# Residue replacements in a nanobody against a DUF234 protein

The target was a DUF234 domain-containing protein from Atopobiaceae.

Target sequence: MFEDACRQWFLWEVREGRLDVPPLEVGRWWGTNPVERCEEEIDIVLSRVDGELILGECKWNNRSVDANVLGVLKRRAELLPGGRDTQLFLFSKSGFERECRERALADGNVRLVDVGEML

Starting nanobody, numbered sequentially along the chain: QVQLQESGGGLVQAGGSLRLSCAASGSILRVIAMGWYRQAPGKQRELLASINLGGRTEYADSVKDRFTISRDNAKNTVYLQINSLKPEDTAVYYCNSFVLLDDGRYPQYWGQGTQVTVSS

Folding the sequences together gives this model.
Amino acid sequence: MFEDACRQWFLWEVREGRLDVPPLEVGRWWGTNPVERCEEEIDIVLSRVDGELILGECKWNNRSVDANVLGVLKRRAELLPGGRDTQLFLFSKSGFERECRERALADGNVRLVDVGEML
Amino acid sequence: QVQLQESGGGLVQAGGSLRLSCAASGSILRVIAMGWYRQAPGKQRELLASINLGGRTEYADSVKDRFTISRDNAKNTVYLQINSLKPEDTAVYYCNSFVLLDDGRYPQYWGQGTQVTVSS
Repeated sequence: MFEDACRQWFLWEVREGRLDVPPLEVGRWWGTNPVERCEEEIDIVLSRVDGELILGECKWNNRSVDANVLGVLKRRAELLPGGRDTQLFLFSKSGFERECRERALADGNVRLVDVGEML
Repeated sequence: QVQLQESGGGLVQAGGSLRLSCAASGSILRVIAMGWYRQAPGKQRELLASINLGGRTEYADSVKDRFTISRDNAKNTVYLQINSLKPEDTAVYYCNSFVLLDDGRYPQYWGQGTQVTVSS
């Protein structure tokens, strides 16, 4: 699955020293959104030894990722204790729309990763 | 699986204090973070405070001067000291735990809640 490939890319980048994130574990989160009374999922959770989180969302489709995907990831992160102000990653098969890239640059805590970059 | 048990709620007069406790038990590889939420009748559940494995805390602005979260790492237990209580603090208080299981999953667990009632 693409999510598994994104998790393996994380582990590889850390091993190679290209990400300054000493991971303890990589997995996924799922839980209940008590406000909207629905299930939520975050595709990638990386827990660091110091207890900090890195969170990610993976999109494998033929459409560029828009800014709404980033907004949804941020909302989901806020549902977690300790998820506020954490580092966020978006992974895309088909790239990112201009407004998504602009918002990610402005936010400073968001990294966008294209599948071509993962090769 | 994982269970969360809250305790310490009750009836208290305005201006009073309570100490809430939440203990996590079960097959847990690691507790990543724990937090306290509350839900008043007719309102949405809100995050009040959290503490992570490294001891970093976060507080909602509405409570940060009156509430204090702490953790006993050895017991997988968090505490919420709630001071200077007001009638508007009346709510069910829920514990939440974000954990890592031995199969690599990161589930979130909720306690059943403990009622805090603040009388005038």

All structures and effects described here were computed predictions, judged at the binding interface, and none was measured.

## Phenylalanine in place of Arg30

The mutant with phenylalanine in place of Arg30, in CDR1, was predicted to bind more weakly than the starting nanobody. Arginine had rested against the target's Leu24. An aromatic ring might seem a good partner for leucine, but the mutant could not be placed reliably on the target, so its contacts were unknown.

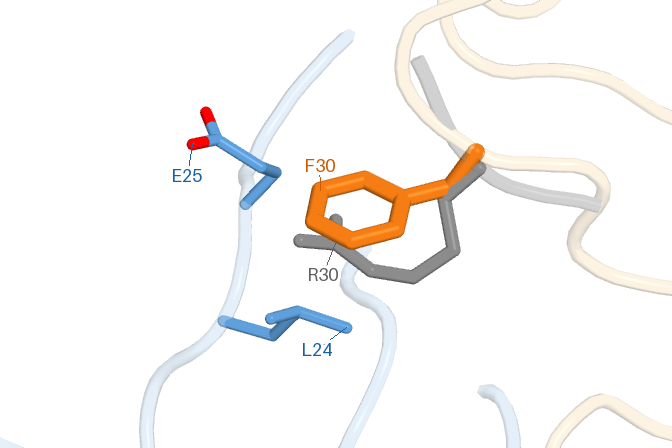
Phenylalanine (orange) in place of Arg30 (gray), with the target's Leu24 and Glu25 (blue). Each close-up shows one of several predicted models, with close polar atoms joined by dashes; the text follows the consensus of the predictions, so the two can differ.

## Proline in place of Leu53 and isoleucine in place of Gln108

Proline in place of Leu53 in CDR2, together with isoleucine in place of Gln108 in CDR3, was expected to reduce affinity. The leucine had grazed the target's Val49, Asp50 and Gly51, while the glutamine lay against its Trp29. No dependable complex emerged, and neither replacement could be blamed alone.

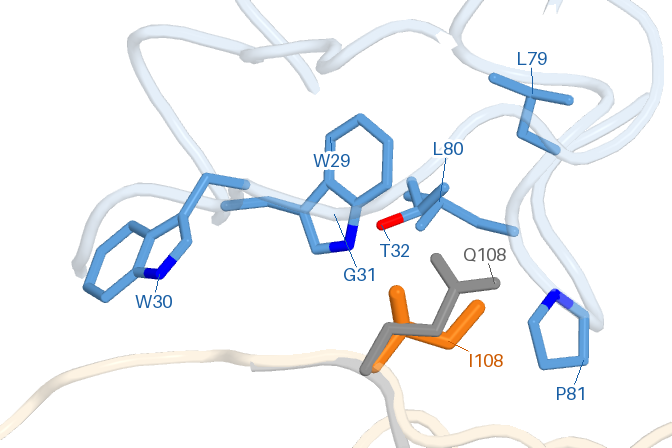
Isoleucine in place of Gln108, with target residues including Trp29, Leu80 and Pro81.

## Aspartate in place of Glu58

With aspartate in place of Glu58 in CDR2, the nanobody was predicted to bind more tightly and became the running best. Glutamate had touched the target's Gly82 and Arg84. Aspartate, equally charged but shorter, kept only Arg84.

The nanobody also shifted. Its Arg56 gained a hydrogen bond to the target's Arg84 backbone, and its Leu53 and Arg105 met the target's Gly51 and Asn33, respectively. Its Gln44, Arg45 and Phe98 lost contact with the target's Val35, Pro34 and Trp29. The benefit may have come from this overall repositioning.

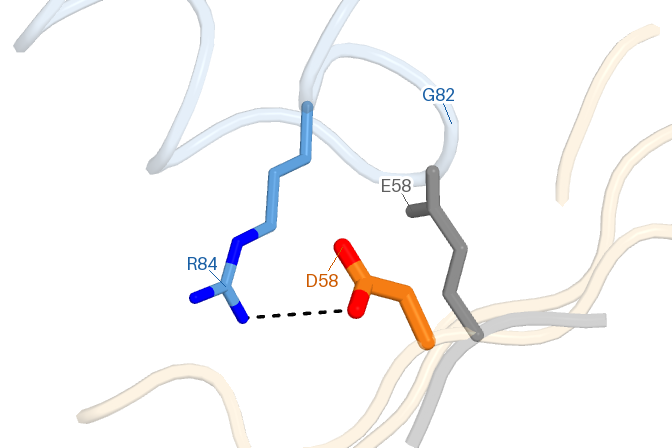
Aspartate in place of Glu58, with the target's Gly82 and Arg84.

## Lysine in place of Gly54

Lysine in place of Gly54 in CDR2 made the nanobody less likely to bind, by the model. Glycine had lightly touched the target's Asp50 and Gly51. Despite that nearby acid, the lysine mutant found no convincing placement, perhaps because the loop needed glycine's small size or backbone freedom.

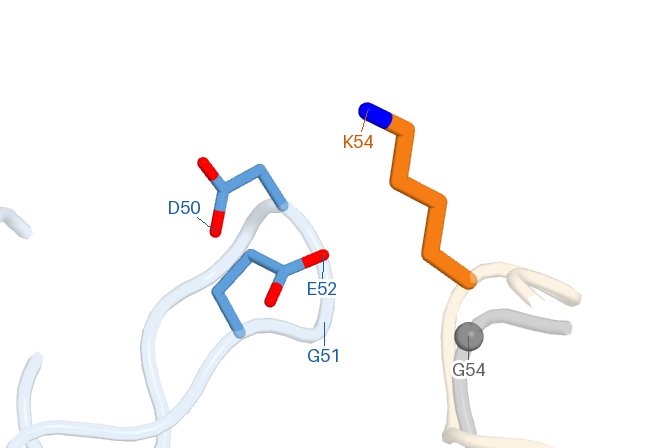
Lysine in place of Gly54, with the target's Asp50, Gly51 and Glu52.

## Leucine in place of Gln108

Leucine in place of Gln108 was expected to enhance affinity and was carried forward. Glutamine had by then been lying against the target's Leu80; after another shift of the nanobody, leucine met its Pro81. The nanobody's Phe98 regained the target's Trp29, and its Leu100 and Tyr106 engaged the target's Glu25, while the recent gains of its Arg56 and Arg105 disappeared.

A nonpolar side chain plausibly suited this hydrophobic patch. Isoleucine had been tried here only alongside a proline replacement, so that mutant was no clean test of the idea.

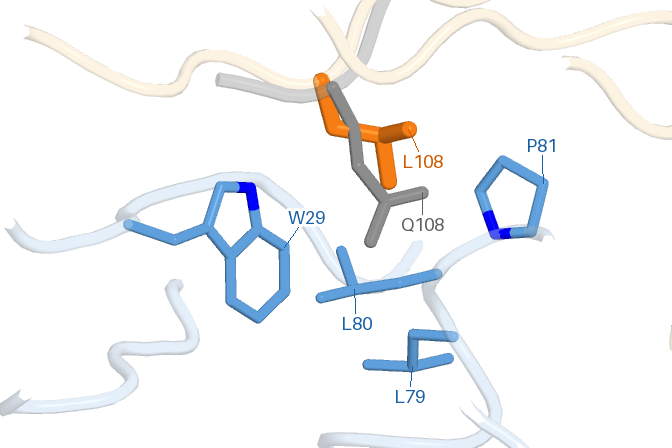
Leucine in place of Gln108, with the old nanobody laid onto the new pose beside the target's Trp29, Leu79, Leu80 and Pro81.

## Phenylalanine in place of Leu29

The mutant carrying phenylalanine in place of Leu29 in CDR1 was predicted to bind far more weakly. Leucine had made no consistent contact with the target, and the mutant's position was uncertain, so the contacts did not explain the loss.

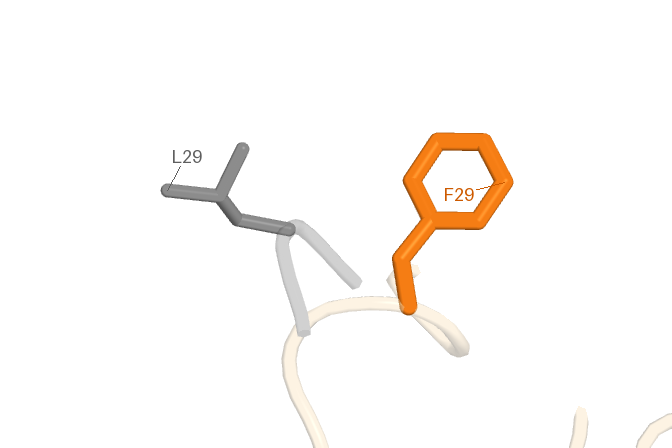
Phenylalanine in place of Leu29, with the mutant laid onto the earlier design's pose and no target residue close enough to draw.

## Glutamine in place of Ala33

Glutamine in place of Ala33 in CDR1 was expected to reduce affinity greatly. Alanine's methyl group had sat against the target's Pro81. The mutant gave no reliable complex, suggesting too little room for a longer, polar side chain.

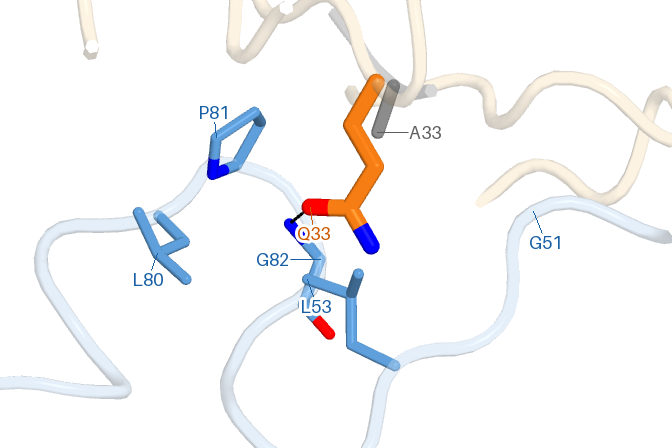
Glutamine in place of Ala33, with target residues including Leu53, Leu80 and Pro81.

## Lysine in place of Arg30

Lysine in place of Arg30 left predicted affinity about the same and was not kept. In the running best, arginine formed a salt bridge with the target's Glu25, whereas lysine only brushed its Leu24. The bridge therefore seemed dispensable, although the earlier phenylalanine result hinted that a flexible, positive side chain was preferred.

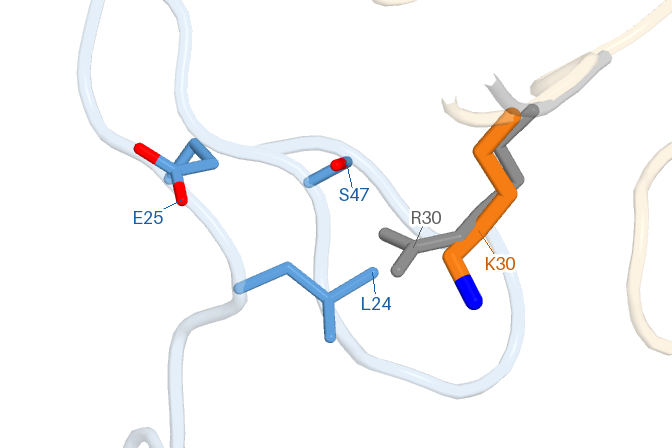
Lysine in place of Arg30, with the target's Leu24, Glu25 and Ser47.

## Tyrosine in place of Ala33

With tyrosine in place of Ala33, the nanobody was far less likely to bind, by the model. Alanine's contact with the target's Pro81 gave way to an uncertain placement. Aromatic rings often stack well on proline, but this result and the glutamine result both pointed to a size limit.

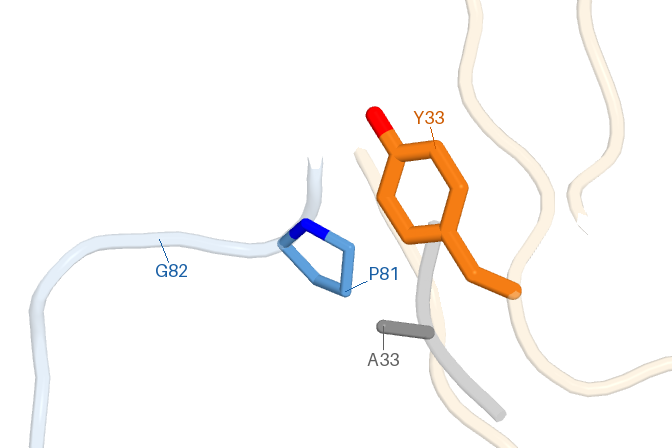
Tyrosine in place of Ala33, with the target's Pro81 and Gly82.

## Tryptophan in place of Asn96

Tryptophan in place of Asn96 in CDR3 was expected to reduce affinity sharply. Asparagine had also rested on the target's Pro81. No trustworthy arrangement was found for the mutant, possibly because the bulky indole crowded that proline.

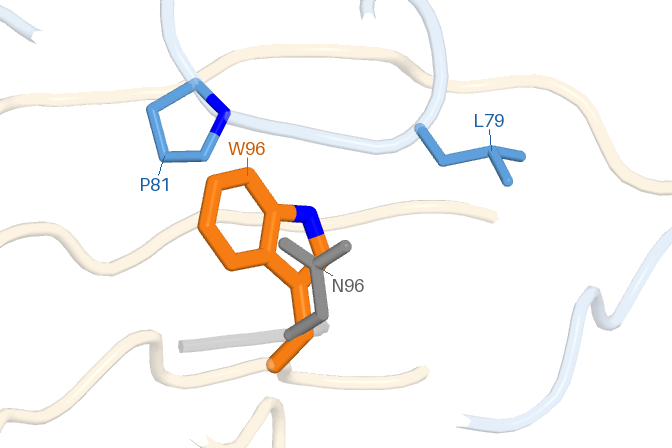
Tryptophan in place of Asn96, with the target's Leu79 and Pro81.

## Lysine in place of Asn96

The mutant with lysine in place of Asn96 was predicted to bind much more weakly. Lysine preserved the contact with the target's Pro81 and added a hydrogen bond to its Leu79 backbone, so contacts alone did not account for the result. Fitting a longer, charged side chain beside a nonpolar patch may have cost more than the bond returned.

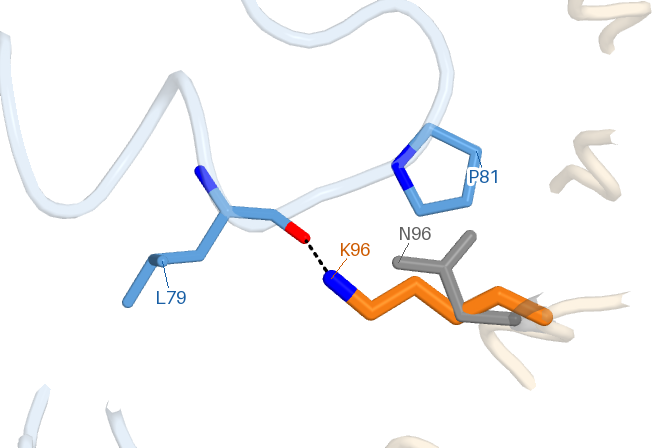
Lysine in place of Asn96, with the target's Leu79 and Pro81.

## Phenylalanine in place of Tyr106 and arginine in place of Pro107

Phenylalanine in place of Tyr106 and arginine in place of Pro107, both in CDR3, were together expected to enhance affinity, and both entered the running best. Tyrosine had lain on the target's Gly27, Val45 and Ser47, with hydrogen bonds to its Glu25 and Ser47. Phenylalanine gave up those bonds, kept the packing and added the target's Trp29.

Proline had skimmed the target's Trp29, and arginine only skimmed its Trp29 and Trp30. Elsewhere, the nanobody's Ile32 lost contact with the target's Ser47. This mutant alone could not show which replacement helped.

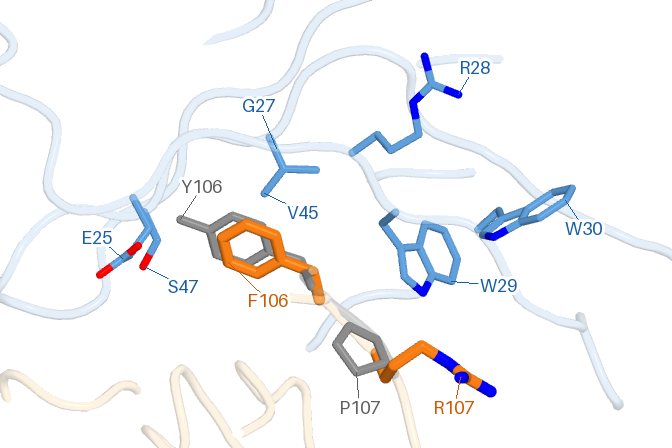
Phenylalanine in place of Tyr106 and arginine in place of Pro107, with target residues including Gly27, Trp29, Trp30, Val45 and Ser47.

## Asparagine in place of Gly35

Asparagine in place of Gly35 in CDR1 made binding far less likely, by the model. Glycine had just reached the target's Pro81, and the mutant had no well-defined position. An added side chain may have intruded on space needed by that proline or by neighbouring nanobody residues.

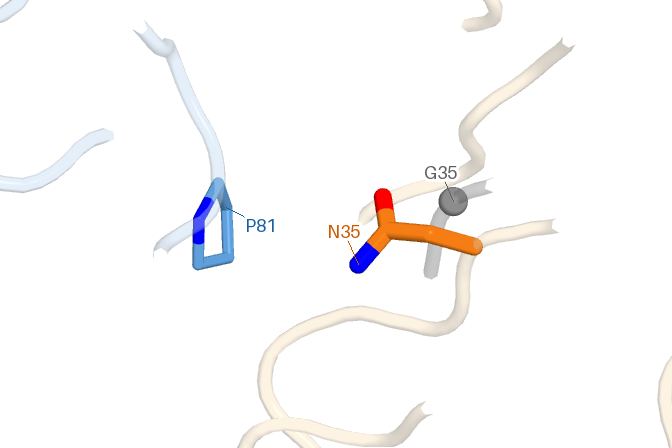
Asparagine in place of Gly35, with the target's Pro81.

## Phenylalanine in place of Leu29, in the updated nanobody

Phenylalanine in place of Leu29, now alongside Phe106 and Arg107, left predicted affinity essentially unchanged and was not adopted. Leucine still had no stable target contact, and phenylalanine only grazed the target's Glu25. The contrast with the earlier large loss showed that a replacement's predicted effect could depend on the rest of the sequence.

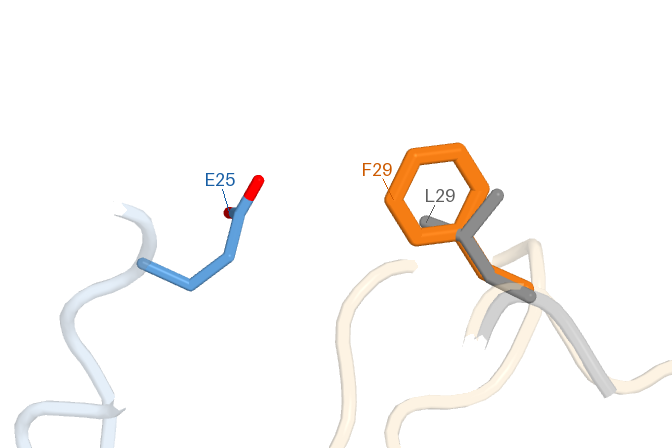
Phenylalanine in place of Leu29, with the target's Glu25.

## Leucine in place of Gly35

With leucine in place of Gly35, the nanobody was predicted to bind far more weakly. Glycine had sat at the edge of the target's Pro81, and the mutant could not be positioned with confidence. Since polar and nonpolar replacements fared alike, size was the likelier problem.

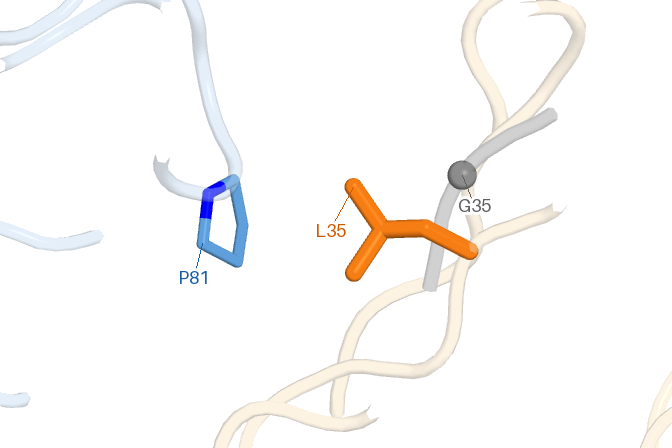
Leucine in place of Gly35, with the target's Pro81.

## Leucine in place of Phe106

Leucine in place of Phe106 was expected to reduce affinity. The ring had covered the target's Gly27, Trp29, Val45 and Ser47, of which leucine reached only Val45. The nanobody's Ile32 also lost the target's Leu53, although its Arg30 gained the target's Leu24. This strand surface seemed to need a broad, flat side chain as well as a hydrophobic one.

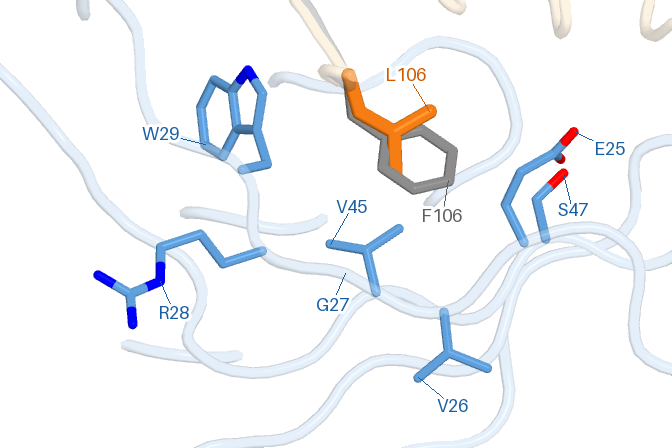
Leucine in place of Phe106, with target residues including Gly27, Trp29, Val45 and Ser47.

## Tyrosine in place of Phe106

The mutant with tyrosine in place of Phe106 was predicted to bind about as tightly as the running best, so phenylalanine stayed. Tyrosine kept the ring's contacts, added the target's Arg28 and restored hydrogen bonds to its Glu25 and Ser47. The nanobody's Ser50 lost a hydrogen bond to the target's Gly82 backbone.

Because Arg107 remained, this reversal isolated the hydroxyl, which made little net difference. The earlier paired gain thus probably owed more to arginine in place of Pro107, though its faint contacts did not explain why.

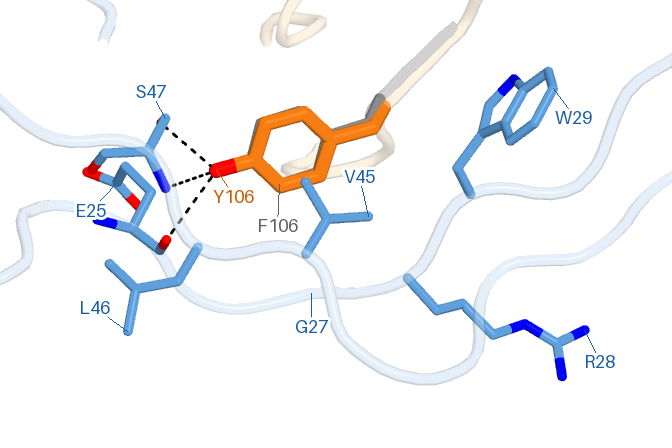
Tyrosine in place of Phe106, with target residues including Glu25, Arg28, Trp29 and Ser47.

## Serine in place of Met34 and proline in place of Asn52

Serine in place of Met34 in CDR1, combined with proline in place of Asn52 in CDR2, was expected to reduce affinity greatly. Serine, like methionine, scarcely reached the target's Pro81. Proline kept asparagine's contact with the target's Gly51 but could not donate its hydrogen bond to Glu52.

The nanobody's Ile32, Ser50 and Arg56 also lost contacts with the target's Leu53, Gly82 and Glu52, respectively, while new ones formed with the target's Ser47, Arg28 and Trp30. Disturbed CDR2 bonding was a plausible cause, but so was removing a methionine that usually fills the nanobody's core.

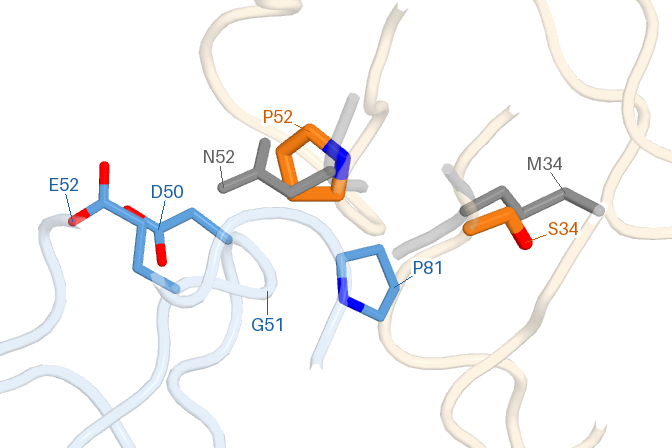
Proline in place of Asn52 and serine in place of Met34, with the target's Asp50, Gly51, Glu52 and Pro81.

## Valine in place of Leu100

With valine in place of Leu100 in CDR3, the nanobody was predicted to bind more tightly and became the running best. Both side chains lay against the target's Glu25. The new contacts came from the nanobody's Arg30, which met the target's Leu24 and hydrogen-bonded to the backbone of its Arg48 and Val49. The smaller valine may have let that arginine settle more favorably.

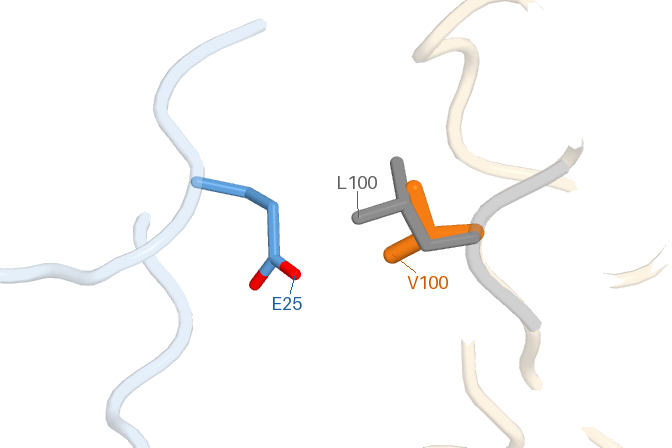
Valine in place of Leu100, with the target's Glu25.

## The resulting nanobody and what the predictions favored

The best design overall carried Asp58, Val100, Phe106, Arg107 and Leu108. It was predicted to bind far more tightly than the starting nanobody, with a confidently modelled interface.

Final sequence: QVQLQESGGGLVQAGGSLRLSCAASGSILRVIAMGWYRQAPGKQRELLASINLGGRTDYADSVKDRFTISRDNAKNTVYLQINSLKPEDTAVYYCNSFVVLDDGRFRLYWGQGTQVTVSS

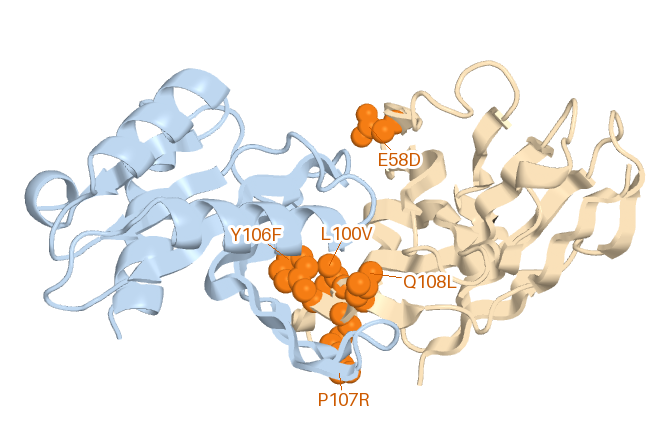
The whole final complex, with the target pale blue, the nanobody pale orange and the side chains that differ from the start as orange spheres.

The predictions favored a close fit around the target's Pro81, with the nanobody's Ala33, Gly35 and Asn96 kept small. On the target's strands, they favored an aromatic ring at nanobody position 106, either phenylalanine or tyrosine. The nanobody's Phe98, never varied, and Leu108 supplied nonpolar cover for the target's Trp29 and Leu80.

Polar partners served the target's acids: the nanobody's Asn52 and Arg56 engaged Glu52, and its Arg30 paired with Glu25, though lysine was tolerated in that position. The nanobody's Asp58, Val100 and probably Arg107 were also favored, seemingly through indirect effects.

The predictions argued most strongly against larger side chains at nanobody positions 33, 35 and 96, and against the combination of Ser34 and Pro52. They also disfavored phenylalanine at 30, lysine at 54, leucine at 106 and the pairing of Pro53 with Ile108, while phenylalanine at 29 was neutral at best.